Scientist: The binder covers an exposed strand of a PqqD family protein from Burkholderiales, along with nearby loops and a largely hydrophobic patch between helices.

The target sequence is: MTASDAHVAGESSRATIRLASSIHLREEPDGGALVVDDRTLTAARINRSAHVLFQALGRPCTLGDLVGIFADTVKCPVGEAFTPVAKLVEEAARLGWLEVQDGMSDNGISGAAGL

The starting design, a 64-residue minibinder, is: QFIFLPYFNIYVFRFKNLGIGKKKFKKIIKKYEKERKKKRKKGKKKLSSDSEWDFIEFIGKFLQ

Predicted complex (target, then binder):
Amino acid sequence: MTASDAHVAGESSRATIRLASSIHLREEPDGGALVVDDRTLTAARINRSAHVLFQALGRPCTLGDLVGIFADTVKCPVGEAFTPVAKLVEEAARLGWLEVQDGMSDNGISGAAGL
Amino acid sequence: QFIFLPYFNIYVFRFKNLGIGKKKFKKIIKKYEKERKKKRKKGKKKLSSDSEWDFIEFIGKFLQ
């Protein structure tokens, strides 16, 4: 029942992920946070585990960076952290909360010869 | 809309769909934060979901 690989991993592992500029985090006393999206007038409450990862996404991170941070946070093997983190990233992207910058955004491939 | 993933809980409320403008949206968030500070002064308990339910209940009262 693990057919749901991290399809975000279909992007280069060098791709960086960060919170979109419209996203603001407000800390909550239990370690979770309120996510405020000024663009879509959305407010969300997230638990501590999600907050730790979203705080890291205040700067560009690879998926591997996030997996490592999460594994450290919950004290689990890195191999067990991958799927939960990939699913969180997928959901946050669907909500419009993330920007993904793949490492191949230059133009040198505009069909000069590389077909 | 509530999203439950392994290790992650996300409770999303889209105020735009409720006809709420940006100014009122910001006022609602500020009012929540003020009420949260009052509950913290009362020695809020350490249940992992207590702050999550505070937010959900606050928004639920507003939407009523």

How do they fit together?

Colleague: The binder's second strand pairs with the target's backbone, its Tyr7 and Phe8 lie on the helical patch, and its helices cover target Leu34, Val36 and an acidic stretch around Glu28. All structures and outcomes here come from computed models of the complex, not from measurement.

Scientist: What happens in the first trial, with the helix mutations R40Y/S48D?

Colleague: The pair ranks better and becomes the current lead. Binder Tyr40 rests on target Pro29 as the arginine did, while binder Asp48, like the serine, only grazes target Asp30. An aromatic ring may suit proline better, but neither mutation is tested alone.

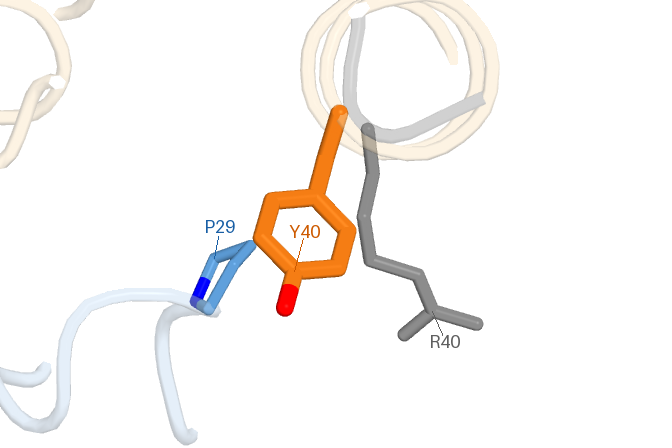
R40Y is shown beside target Pro29, with the old side chain gray, the new one orange and the target blue. Throughout, dashed lines are the polar contacts of just the one model drawn; the text follows the consensus of the predictions, so the two can differ.

Scientist: What about F13I/R14S/F25M, spanning the second strand and first helix?

Colleague: Predicted binding is reduced. Binder Ile13 keeps the backbone bond to target Ala43, but Ser14 hardly reaches target Thr42, where arginine packed. Binder Phe25 covered target Val36, Leu41 and Thr42, whereas methionine retains only Leu41. Binder Asn9 also loses its hydrogen bonds to target Asn47.

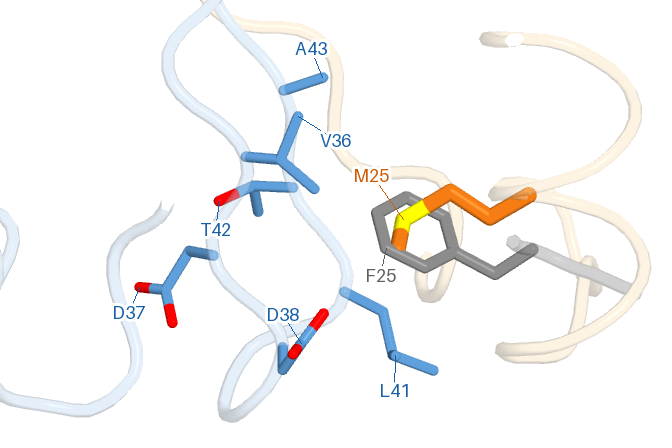
F25M is shown with target Val36, Leu41 and Thr42.

Scientist: And F13I alone?

Colleague: It ranks worse. The backbone bond to target Ala43 survives, so the contacts don't explain the result. Perhaps the ring supports the binder's own fold.

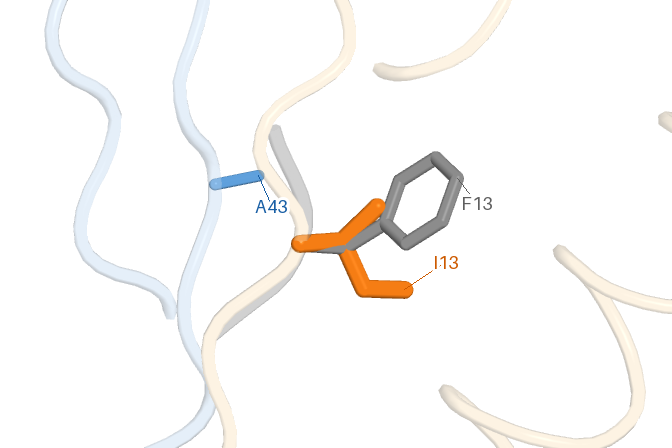
F13I is shown beside target Ala43.

Scientist: How does K16R/E52T fare?

Colleague: The modelled interface deteriorates. In the loop after the binder's second strand, Arg16 still touches target Leu41 but loses lysine's backbone bond to it and the contact with target Thr40. In the second helix, Thr52 adds a hydrogen bond to target Arg45, which apparently doesn't compensate.

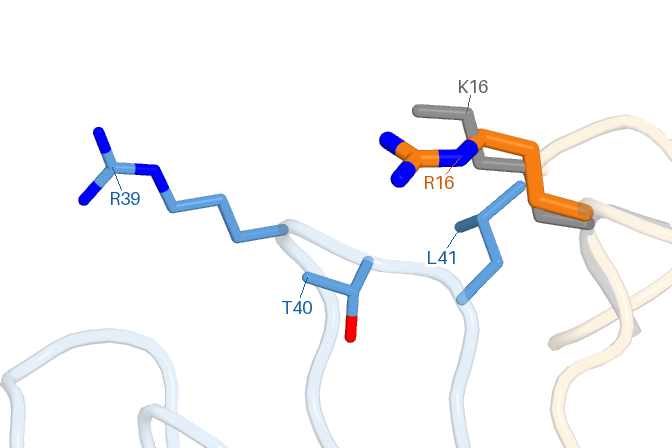
K16R is shown with target Arg39, Thr40 and Leu41.

Scientist: What does F25M do by itself?

Colleague: It is expected to hurt. Methionine again gives up target Val36 and Thr42, while binder Ile29 shifts from target Leu34 to Val36. A flexible chain probably cannot cover this surface as a broad ring does.

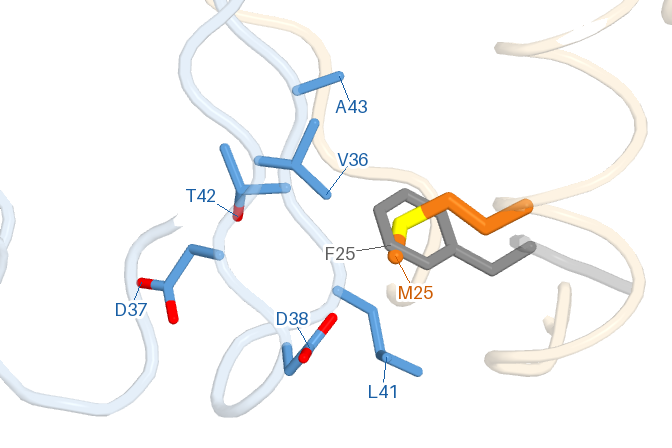
F25M appears among target Val36, Leu41 and Thr42.

Scientist: What comes of Y7W/F8D/F15M, around the ends of the second strand?

Colleague: The predicted effect is negative. Binder Phe8 nestled among target Ala50, Leu53, Phe70, Pro84 and Leu88, but aspartate finds no lasting contact, plausibly because burying a charge there is costly. Binder Trp7 moves from tyrosine's site by target Phe70 toward Leu95 and Trp97, while binder Met15 keeps the backbone bond to target Leu41. The individual effects can't be separated.

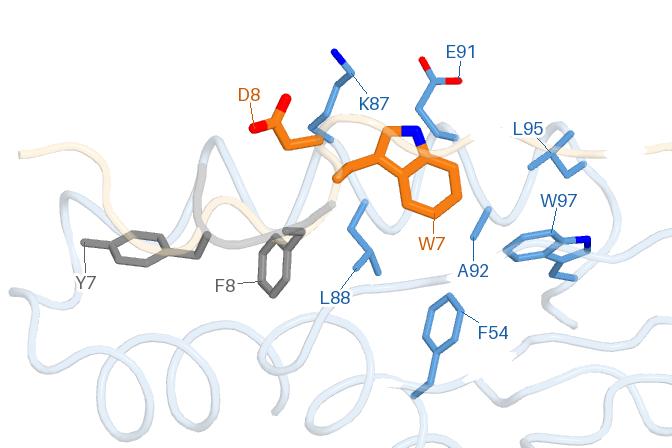
Y7W and F8D are shown near target Leu88, Leu95 and Trp97, with the old binder laid onto the new pose.

Scientist: And the combination F13I/F25M?

Colleague: It ranks worse than the current lead, as each mutation did alone. Binder Ile13 still pairs with target Ala43, but Met25 reaches only target Leu41, and binder Asn9 loses its bonds to target Asn47.

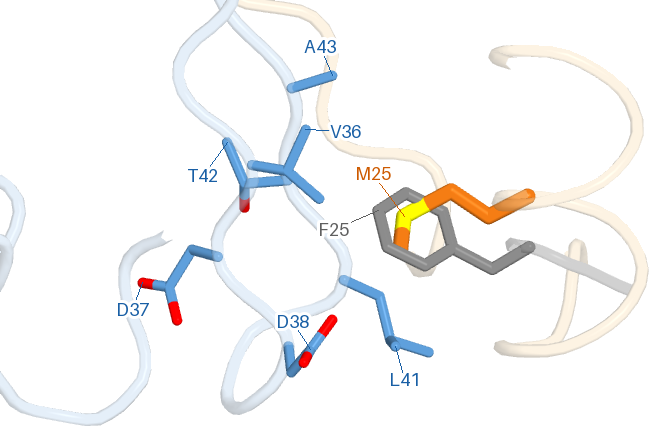
F25M is drawn against target Val36, Leu41 and Thr42.

Scientist: How about P6M/F25I?

Colleague: Predicted binding drops. Met6, in the loop between the binder's strands, touches target Pro84 as proline did. Binder Ile25 keeps only target Leu41, suggesting that hydrophobicity alone is insufficient there, though losing proline could also loosen the turn.

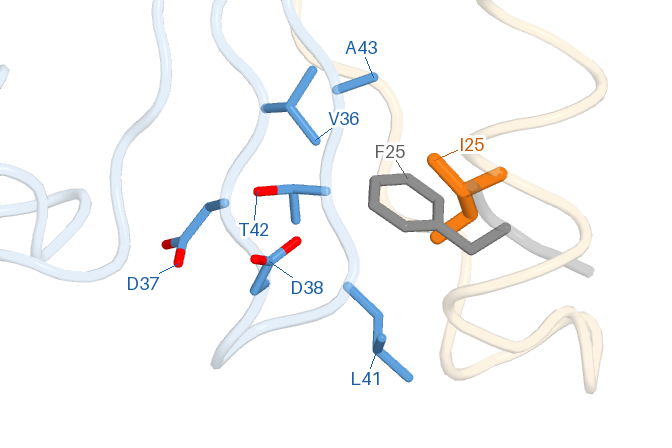
F25I is shown with target Val36, Leu41 and Thr42.

Scientist: What does Y40F, removing a hydroxyl, do?

Colleague: It is expected to hurt. Either ring lies on target Pro29, so the contacts offer no clear cause. The hydroxyl may suit the polar surroundings near target Asp30.

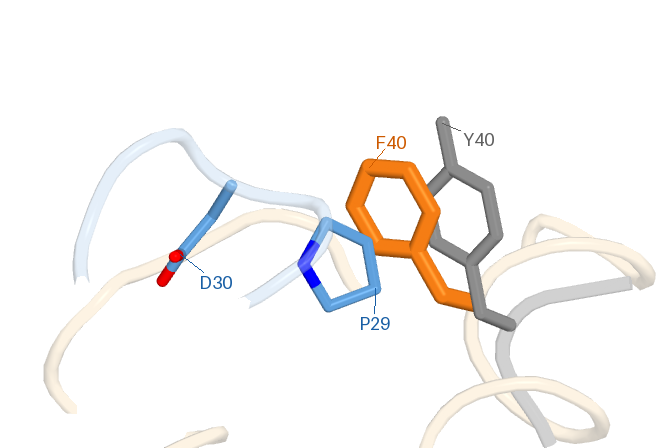
Y40F is shown beside target Pro29 and Asp30.

Scientist: What happens with I10A/F15D/E33Q?

Colleague: It ranks far worse, and the binder can no longer be placed reliably. Previously, binder Ile10 packed against target Ile46 and Trp97, Phe15 against target Ala43, and Glu33 formed a salt bridge with target Arg26. Removing two hydrophobic side chains and a charge pair together is probably too much.

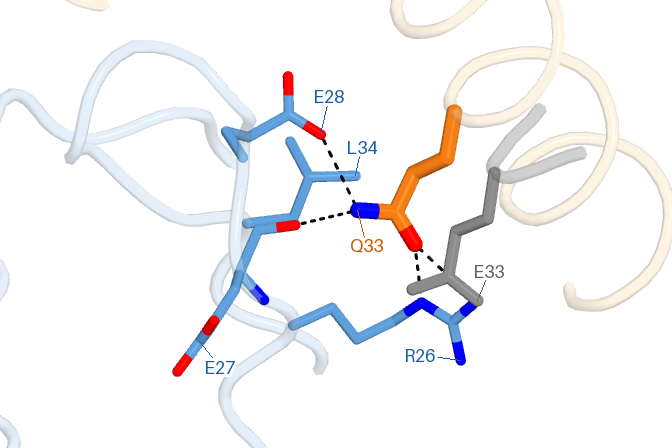
E33Q is shown with target Arg26, Glu28 and Leu34.

Scientist: And K26R/R36H/F55Y, all in the binder's helices?

Colleague: The modelled interface deteriorates. Binder Arg26 preserves lysine's salt bridge to target Asp38, but His36 trades the one with target Glu28 for a hydrogen bond. Binder Tyr55 bonds to the backbone of target Ala43, where phenylalanine packed. Which change is responsible remains unclear.

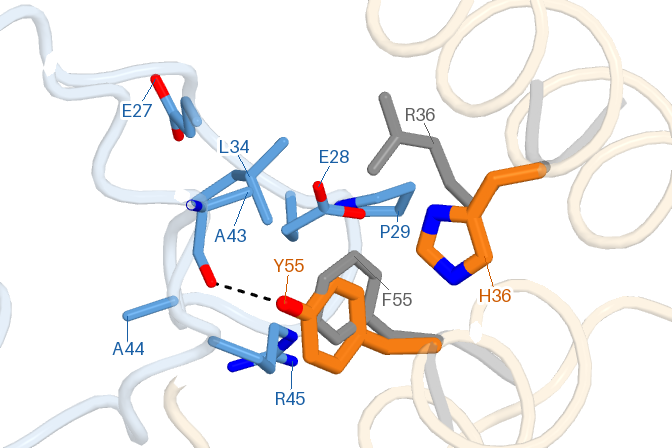
F55Y and R36H are shown with target Glu28, Pro29, Leu34, Ala43 and Arg45.

Scientist: How does R36S/L47N/S51G fare?

Colleague: Predicted binding is improved, and all three mutations join the current lead. Binder Ser36 hydrogen-bonds to target Glu28, so the old salt bridge appears dispensable. The binder's loop residue 47 has no stable contact before or after, and Gly51 gives up serine's bonds to target Asp30 and Arg45. Meanwhile, binder Tyr32 and Glu52 gain bonds to target Arg45 and Asn47, respectively. Smaller side chains may let the helices settle differently.

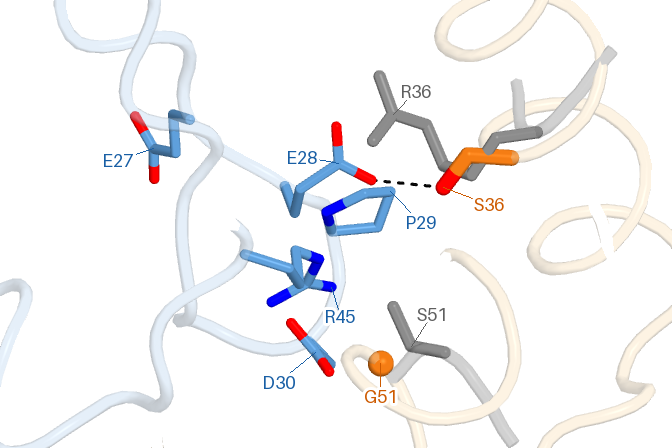
R36S and S51G are shown with target Glu28, Asp30 and Arg45.

Scientist: What does F25M do in this background?

Colleague: Its predicted effect is again negative. Methionine holds target Leu41 but loses Val36 and Thr42, so the preference for the ring seems to persist despite changes elsewhere.

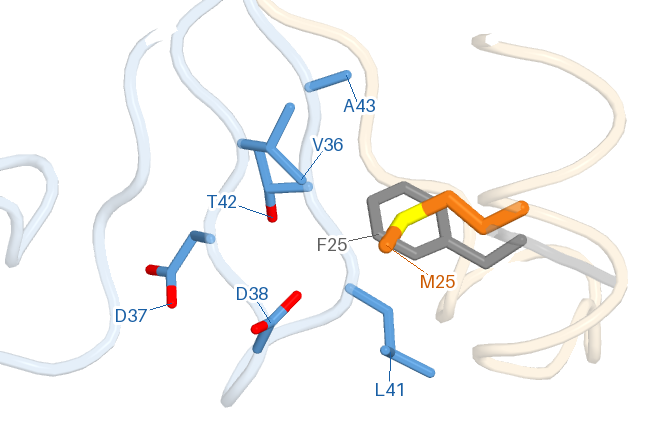
F25M is shown near target Val36, Leu41 and Thr42.

Scientist: What about K45I, in the loop between the binder's helices?

Colleague: The modelled interface improves greatly, making this the current lead. Lysine had no consistent partner, whereas Ile45 packs against target Asp30. Binder Tyr11 regains contact with target Arg45, and the backbones of binder Asp48 and Tyr7 gain bonds to target Arg45 and Ser49, respectively. Isoleucine is not an obvious partner for aspartate, so it may act by steadying the loop against the target.

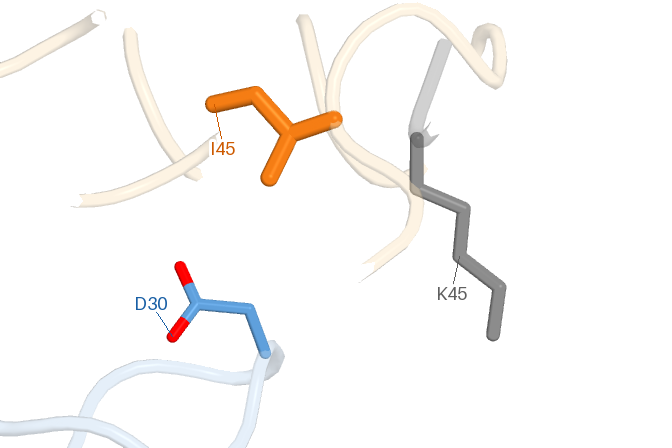
K45I is shown beside target Asp30.

Scientist: And F15M on its own?

Colleague: Predicted binding is sharply reduced. Methionine keeps the backbone bond to target Leu41 but loses the ring's contact with target Ala43, and neighboring binder Lys16 loses its own bond to Leu41. The ring probably holds this end of the paired strand in place.

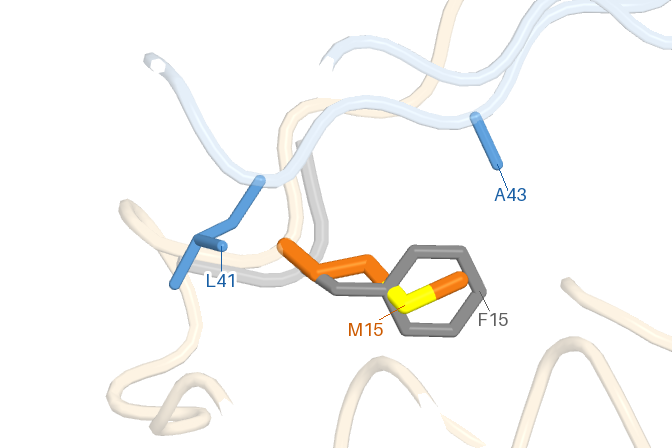
F15M is shown with target Leu41 and Ala43.

Scientist: What comes of R14T/K22N/F25L?

Colleague: That trial ranks worse. Binder Thr14 and Asn22 add hydrogen bonds to target Thr42 and Asp38, respectively, but Leu25 reaches only target Leu41. Binder Phe15 also leaves target Ala43, and Lys16 loses its backbone bond to target Leu41. The new polar contacts seem not to offset these losses.

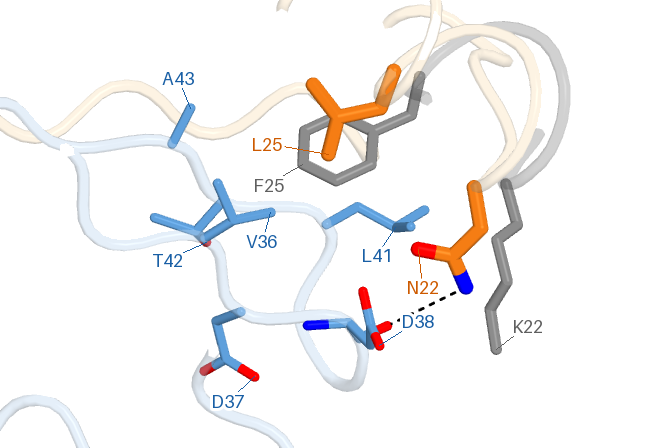
F25L and K22N are shown with target Val36, Asp38, Leu41 and Thr42.

Scientist: How about F15L/Y40I/E52V?

Colleague: It is expected to hurt badly. Binder Ile40 still meets target Pro29 and Asp30, and Val52 packs along target Arg45 to Asn47, a stretch glutamate only brushed. Binder Leu15, however, loses target Ala43. The resemblance to F15M makes that mutation a suspect, though it isn't isolated here.

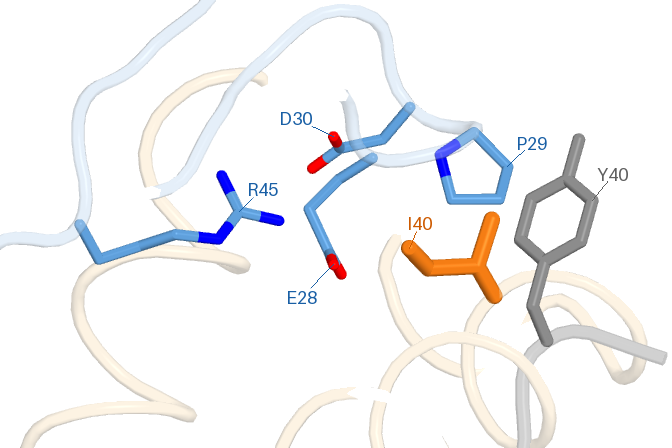
Y40I is shown with target Glu28, Pro29, Asp30 and Arg45.

Scientist: And I3F/E52W?

Colleague: The predicted effect is negative. Phe3, on the binder's first strand, touches target Glu91 and Leu95 just as isoleucine did, and Trp52 lies against target Arg45. Binder Ile10, Tyr11 and Phe15 lose their packing on target Trp97, Arg45 and Ala43, respectively, so the extra bulk may disturb the paired strand.

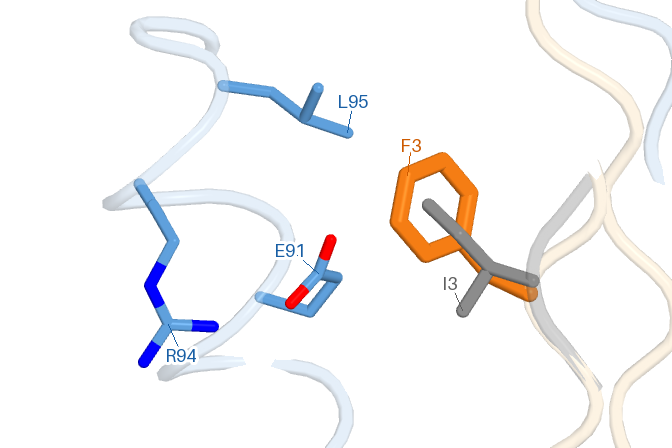
I3F is shown with target Glu91, Arg94 and Leu95.

Scientist: Which design is best overall?

Colleague: The one carrying R36S/R40Y/K45I/L47N/S48D/S51G. It ranks far better than the start, and its interface is predicted with confidence.

Its sequence is: QFIFLPYFNIYVFRFKNLGIGKKKFKKIIKKYEKESKKKYKKGKIKNDSDGEWDFIEFIGKFLQ

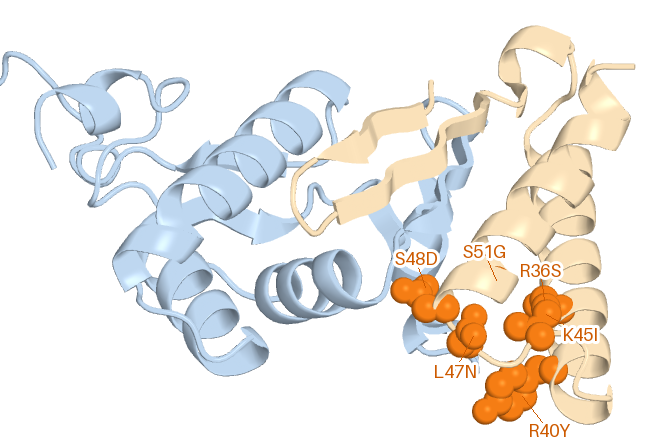
The final complex is shown with the target pale blue, the binder pale orange and the side chains that differ from the start as orange spheres.

Scientist: So what does this target want from a binder?

Colleague: The predictions favor backbone pairing from binder Asn9 to Lys16 along target Leu41 to Asn47, flanked by hydrophobic side chains. On one side, binder Tyr7 and Phe8 cover the helical patch, with Ile10 and Val12 against target Trp97. On the other, binder Phe15, Phe25 and Phe55 cover the surface around target Leu34, Val36 and Ala43. Single mutations support phenylalanine at binder positions 13, 25 and especially 15.

Near target Pro29 and Asp30, the models prefer tyrosine to phenylalanine at binder position 40, and strongly prefer isoleucine to lysine at 45. Small residues at binder positions 36 and 51 are favored only as part of a group, as is Asp48, which ends up in a salt bridge with target Arg45.

The predictions argue against replacing the central rings with aliphatic chains, putting charge into hydrophobic sites, or adding bulk at binder positions 3 and 52 together. An extra hydrogen bond is not expected to be enough when packing and backbone pairing are lost alongside it.